The target is a YbaB/EbfC family nucleoid-associated protein.

Target sequence: MDFESIRKKLRESERLLDKIEDNRSAIRAIQAGKMIEVRLNPGVPFQGIGLKSKEINDRIKYDVLELLEKQGRDLHEQFERIITVIGEETQNGNKV

Starting minibinder sequence: MEEKEVLLEIRSVDVGAILTVERDKNKIITITLRVGKRSTTITSPESKVAKFLRKMLKIYFND

All structures and effects on binding described here are computed predictions, not measurements.

What does T41H, in the binder's fourth strand, do to the starting design?

Result: It is predicted to weaken binding greatly. The binder's Thr41 makes a backbone hydrogen bond to the target's Gln71, whereas the histidine mutant cannot be placed reliably on the target. A backbone contact alone does not explain such sensitivity to the side chain.

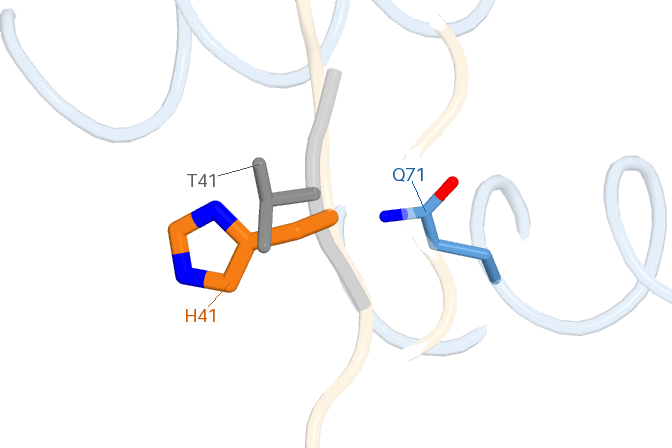
T41H near the target's Gln71, with the old side chain in gray, the new one in orange and target residues in blue. Only one of the repeated predictions is pictured each time, with dashes for its possible hydrogen bonds; the discussion ignores those that don't recur across predictions.

How does the starting design respond to F52H+K55E+M56P in its helix?

Result: The mutant is a poorer predicted binder, with an uncertain position on the target. Originally, the binder's Phe52 and Met56 together cover target Ile60, Asp63, Val64 and Leu67, while its Lys55 pairs with target Asp63 and Glu66. Reduced hydrophobicity, charge repulsion and a helix-breaking proline could each contribute.

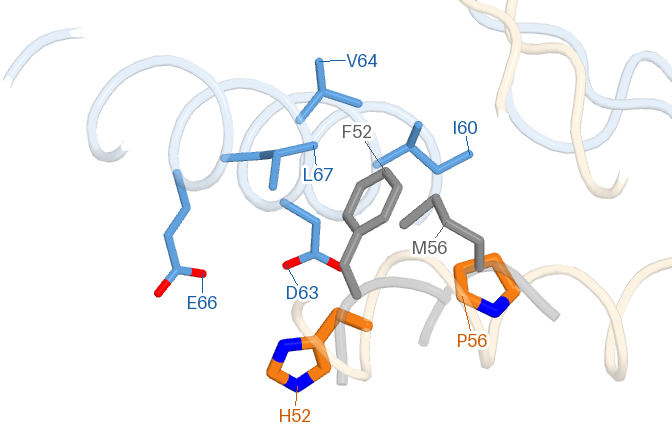
F52H and M56P, overlaid on the earlier design's pose, with target Ile60, Asp63, Val64, Glu66 and Leu67.

What happens with S12F, in the binder's first strand?

Result: This is a large predicted gain. Serine hydrogen-bonds to the backbone of target Met35, whereas phenylalanine nestles against target Ile30, Ile36 and Val64. Burying a ring among these nonpolar side chains probably outweighs the lost bond, and the binder's Asp14 now bonds to the Met35 backbone instead. S12F is carried forward.

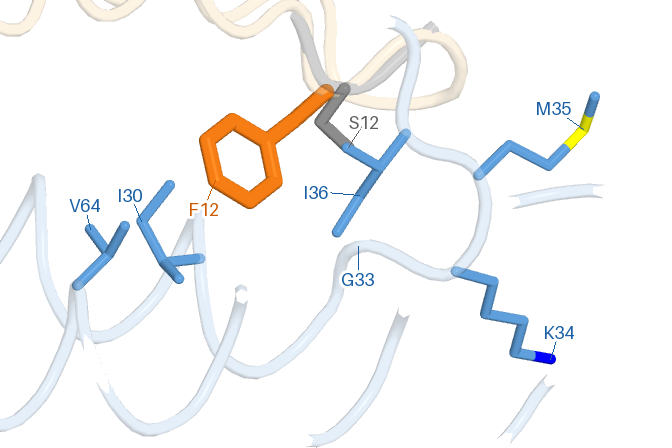
S12F with target Ile30, Met35, Ile36 and Val64.

With Phe12 in place, what is the effect of E9N+F52Y?

Result: The modelled interface deteriorates. Binder Asn9 keeps the backbone pairing with target Arg39, but a hydrogen bond replaces the salt bridge. The ring at binder position 52 leaves target Asp63, Val64 and Leu67 for Arg59. Abandoning that largely nonpolar patch is a plausible cost, though neither change is tested alone.

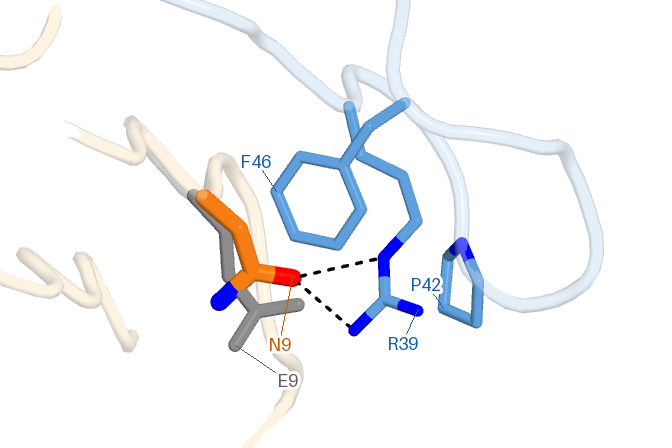
E9N beside target Arg39, Pro42 and Phe46.

How does E9W+V13N compare with the best design so far?

Result: It is predicted to be deleterious. Both positions keep their backbone hydrogen bonds, but binder Trp9 loses the salt bridge to target Arg39 and the contact with Phe46. In the binder's following loop, Asn13 lacks valine's contacts with target Met35 and Glu37. Backbone pairing may need support from the side chains around it.

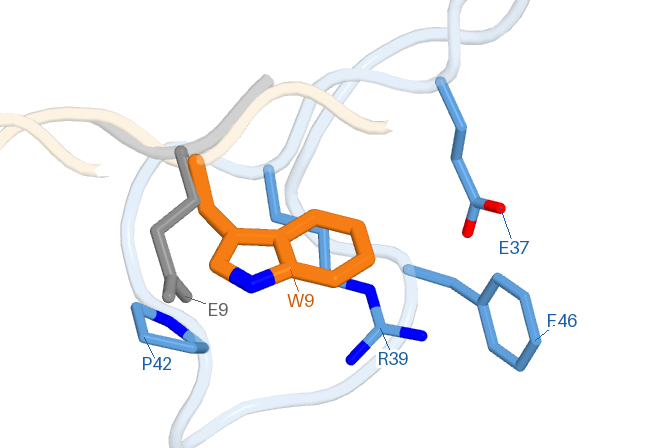
E9W with target Glu37, Arg39, Pro42 and Phe46.

What if S39D+Y60E adds negative charge to the binder's fourth strand and helix?

Result: Binding is predicted to weaken. Binder position 39 only grazes target Asp22 before and after, while Glu60 keeps tyrosine's contact with target Leu40 and adds Ile49. A carboxylate probably suits these nonpolar neighbours poorly. The binder's Arg11 also loses its salt bridge to target Glu37 and sits near the like-charged Arg39.

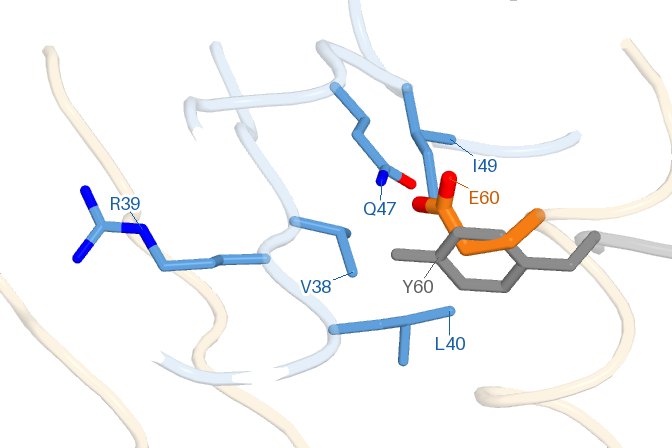
Y60E among target Val38, Arg39, Leu40, Gln47 and Ile49.

What should we expect from T41I+K55R?

Result: The pair gives a predicted loss. Binder Ile41 retains the backbone bond to target Gln71. Binder Arg55 keeps the salt bridge to target Asp63 and rests against that residue, but also approaches the target's positive Arg59. Elsewhere, binder Arg11 no longer pairs with target Glu37. The cost cannot be assigned to either change.

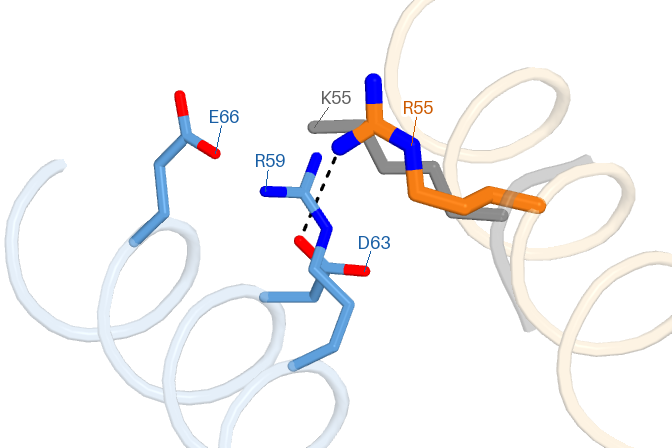
K55R with target Arg59, Asp63 and Glu66.

And what does T41Y do by itself?

Result: It makes a poorer predicted binder. The backbone bond to target Gln71 survives, so the contacts offer no explanation. Threonine favors strands and is small and polar, a combination that histidine, isoleucine and tyrosine all lack and that may matter here.

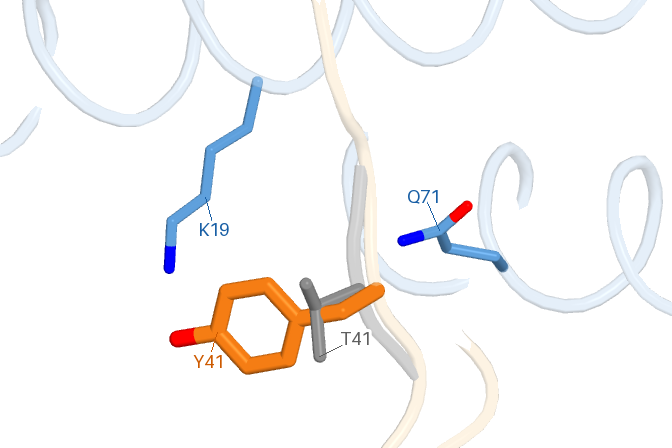
T41Y with target Lys19 and Gln71.

How does the design fare with E9Q+T40S?

Result: These changes are predicted to weaken binding. Binder Gln9 hydrogen-bonds to target Arg39 in place of the salt bridge. Binder Ser40 touches target Asp22 but gives up threonine's hydrogen bond to Gln71, which may help hold the fourth strand against the target's helix. Binder Leu33 also parts from target Leu68.

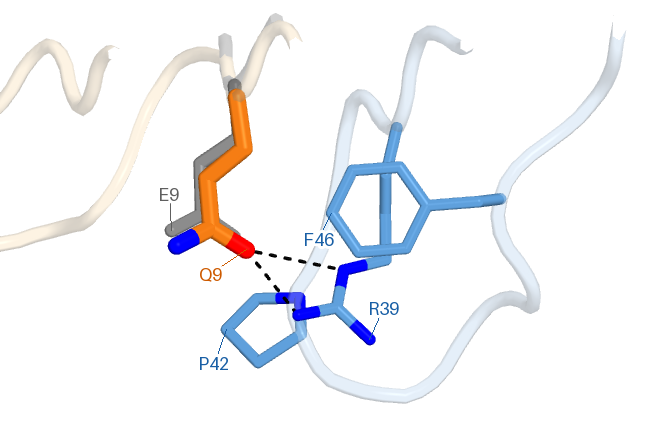
E9Q next to target Arg39, Pro42 and Phe46.

What follows when E9Y+D14I replaces two of the binder's acidic residues?

Result: The modelled interface deteriorates sharply. Binder Tyr9 stays against target Arg39, without the salt bridge or the Phe46 contact. Binder Ile14 still touches target Lys34, but its side chain cannot reproduce aspartate's hydrogen bonds to the backbone of Lys34 and Met35. Losing those bonds may loosen the binder's loop, although the tyrosine could share the blame.

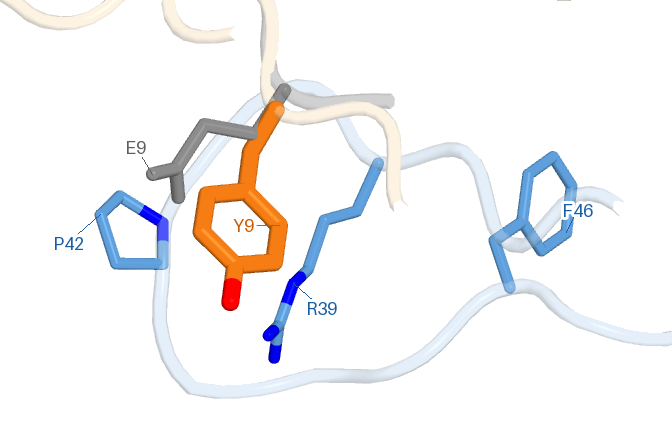
E9Y with target Arg39, Pro42 and Phe46.

What about E9Q+A17M+R38H, spread over three strands?

Result: The predicted loss is large. Gln9 again trades a salt bridge for a hydrogen bond, and binder His38 lacks arginine's salt bridge to target Asp22. Binder Met17 reaches target Ala26 and Ile30, where alanine only brushes Ile30, but binder Val15 and Val35 lose their hold on target Ala29, Ala32 and Gly33. New contacts from a larger side chain may come at its neighbours' expense.

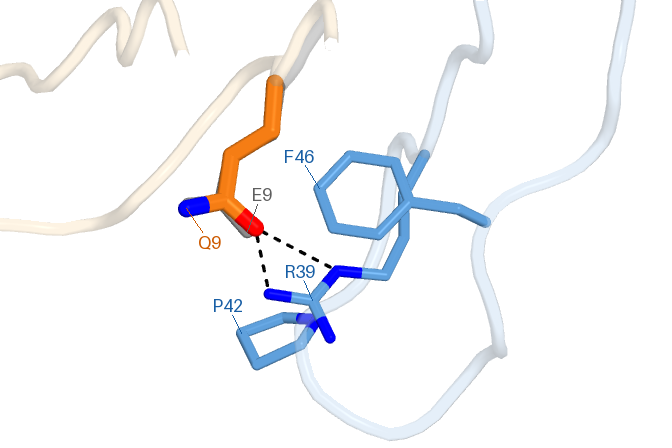
The E9Q change of this mutant, with target Arg39, Pro42 and Phe46.

How does I42Y, in the fourth strand, affect the design?

Result: It is predicted to be deleterious. Isoleucine lies against target Leu67 and Gln71; tyrosine keeps Gln71 but exchanges Leu67 for Leu75, and binder Leu33 loses target Leu68. A compact aliphatic side chain seems to fit this helix face better than a long aromatic one.

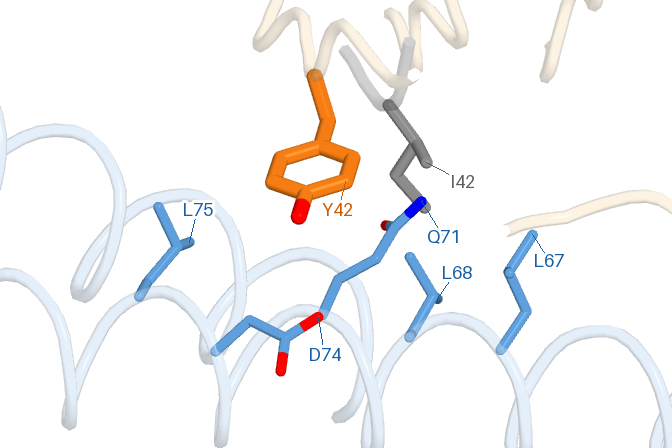
I42Y with target Leu67, Leu68, Gln71, Asp74 and Leu75.

What does reversing a charge with E9K do?

Result: The change is predicted to be neutral, and it is not kept. Binder Lys9 loses the salt bridge to target Arg39 but preserves the backbone pairing with it and the contact with Phe46. The salt bridge therefore looks dispensable, and its absence alone is unlikely to explain the earlier losses involving position 9.

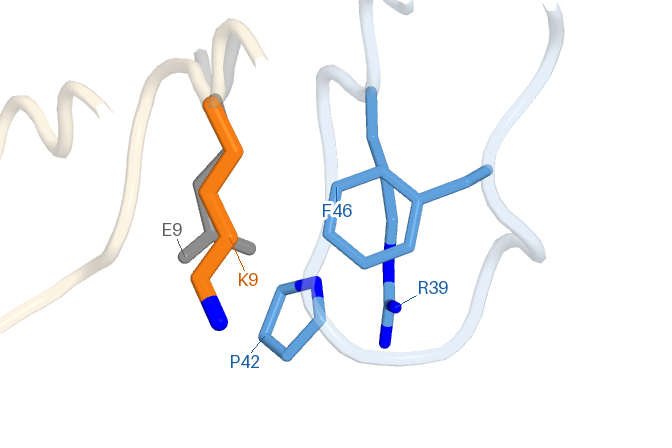
E9K beside target Arg39, Pro42 and Phe46.

Where does V13P+V15R+T40E leave the design?

Result: It becomes a far poorer predicted binder, with no dependable placement on the target. In the best design so far, binder Val13 pairs with the backbone of target Met35, Val15 touches target Ala32 and Gly33, and Thr40 bonds to target Gln71. Proline has no backbone NH to donate, and the long charged side chains may fit poorly, but their effects cannot be separated.

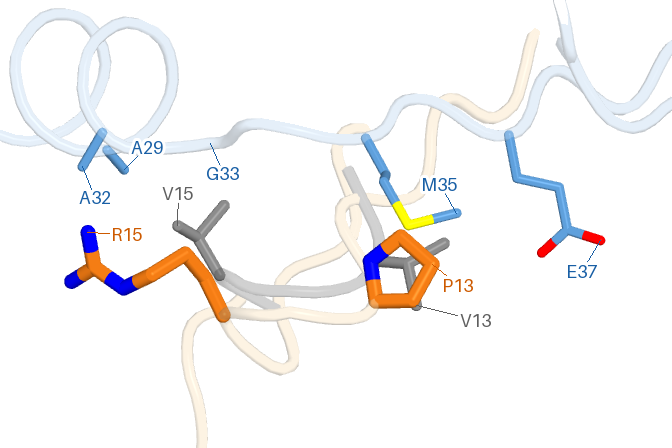
V15R and V13P with target Ala29, Ala32, Gly33, Met35 and Glu37.

What if E9L+F12L puts two leucines in the first strand?

Result: Binding is predicted to weaken greatly, and the arrangement of the complex becomes uncertain. Binder Glu9 had contacted target Arg39 and Phe46, and Phe12 target Ile30, Ile36 and Val64. Leucine may fill that nonpolar site less well than a ring, though E9L could also contribute.

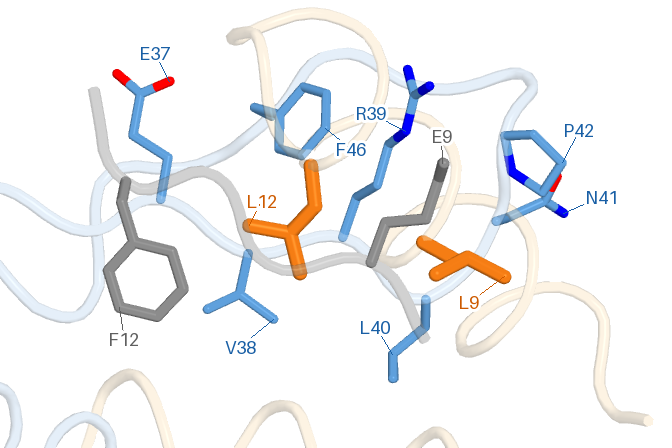
E9L and F12L, overlaid on the earlier design's pose, with target Glu37 through Pro42 and Phe46.

How does I10H+I59M turn out?

Result: It is predicted to be strongly deleterious, and no trustworthy bound structure emerges. Both of these binder isoleucines had touched target Ile60, with Ile59 also reaching target Ile49 and Ile56. Polar histidine and flexible methionine may disturb this hydrophobic cluster, where the binder's strand and helix converge on the target.

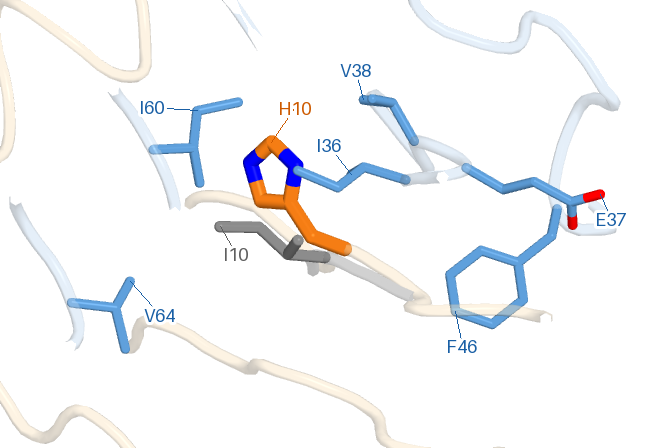
I10H among target Ile36, Val38, Phe46, Ile60 and Val64.

What comes of E9S+D63N, which alters the first strand and the binder's C-terminus?

Result: The modelled interface improves. Binder Ser9 keeps the backbone pairing with target Arg39 and the Phe46 contact, without a salt bridge. The binder's Asp63 had no stable partner, whereas Asn63 makes a backbone hydrogen bond to target Lys52, and binder Tyr60 gains target Gln47. A better-seated C-terminus may be the reason, but neither change is isolated. Both are carried forward.

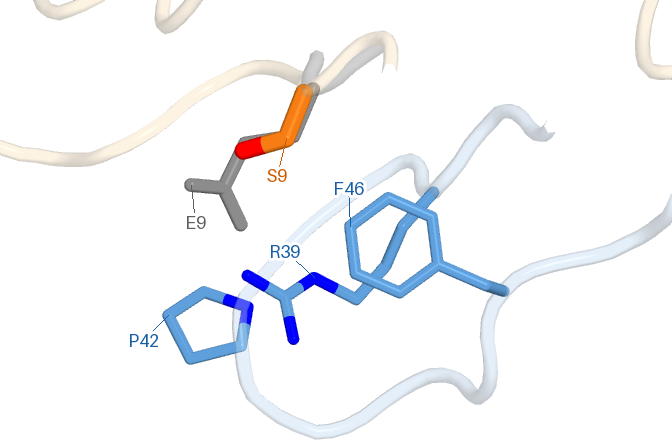
E9S with target Arg39, Pro42 and Phe46.

On that background, what is the effect of S9E+K55R+L57Y?

Result: The mutant is a better predicted binder, and all three changes are kept. Binder Glu9 restores the salt bridge to target Arg39. Arg55 pairs with target Asp63 and Glu66, where lysine pairs only with Asp63, and Tyr57 touches target Leu40 as leucine does. The gain belongs to the set. K55R also appeared in a predicted loss, where it lay near target Arg59, so its value may depend on context.

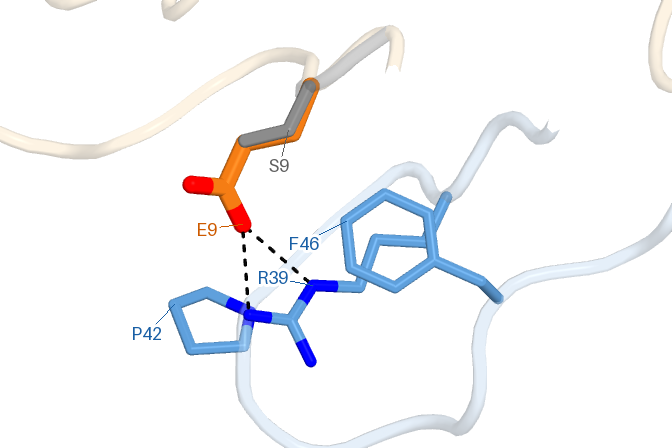
S9E beside target Arg39, Pro42 and Phe46.

This last mutant is the best overall and a far better predicted binder than the start, from which it differs by S12F+K55R+L57Y+D63N. Its interface is modelled with confidence.

Final sequence: MEEKEVLLEIRFVDVGAILTVERDKNKIITITLRVGKRSTTITSPESKVAKFLRRMYKIYFNN

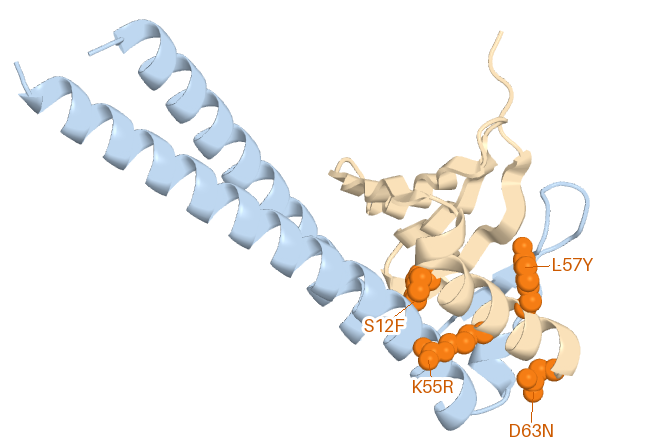
The whole final complex, with the target in pale blue, the binder in pale orange and side chains that differ from the start as orange spheres.

What, then, does this target want from a binder? The predictions favor backbone pairing from binder positions 9, 11 and 13 to target Arg39, Glu37 and Met35, reinforced by hydrophobic side chains. The clearest preference is for phenylalanine at binder position 12, against target Ile30 and Ile36. Isoleucine is also preferred to tyrosine at 42, against target Leu67. Combined changes suggest keeping nonpolar residues at binder positions 10, 52, 56 and 59, over target Ile60, Val64 and Leu67, and valines at 13 and 15.

Around this core, the predictions favor binder Asp14 bonding to the target's backbone, Arg38 facing target Asp22, and Thr40 and Thr41 beside target Gln71. The binder's Arg55, Tyr57 and Asn63 are supported only in combination with other changes, and its position 9 need not be acidic. The predictions argue against aromatic rings at binder positions 41 and 42 and, less directly, against proline in the pairing loop or helix and polar or charged side chains on the target's hydrophobic surface.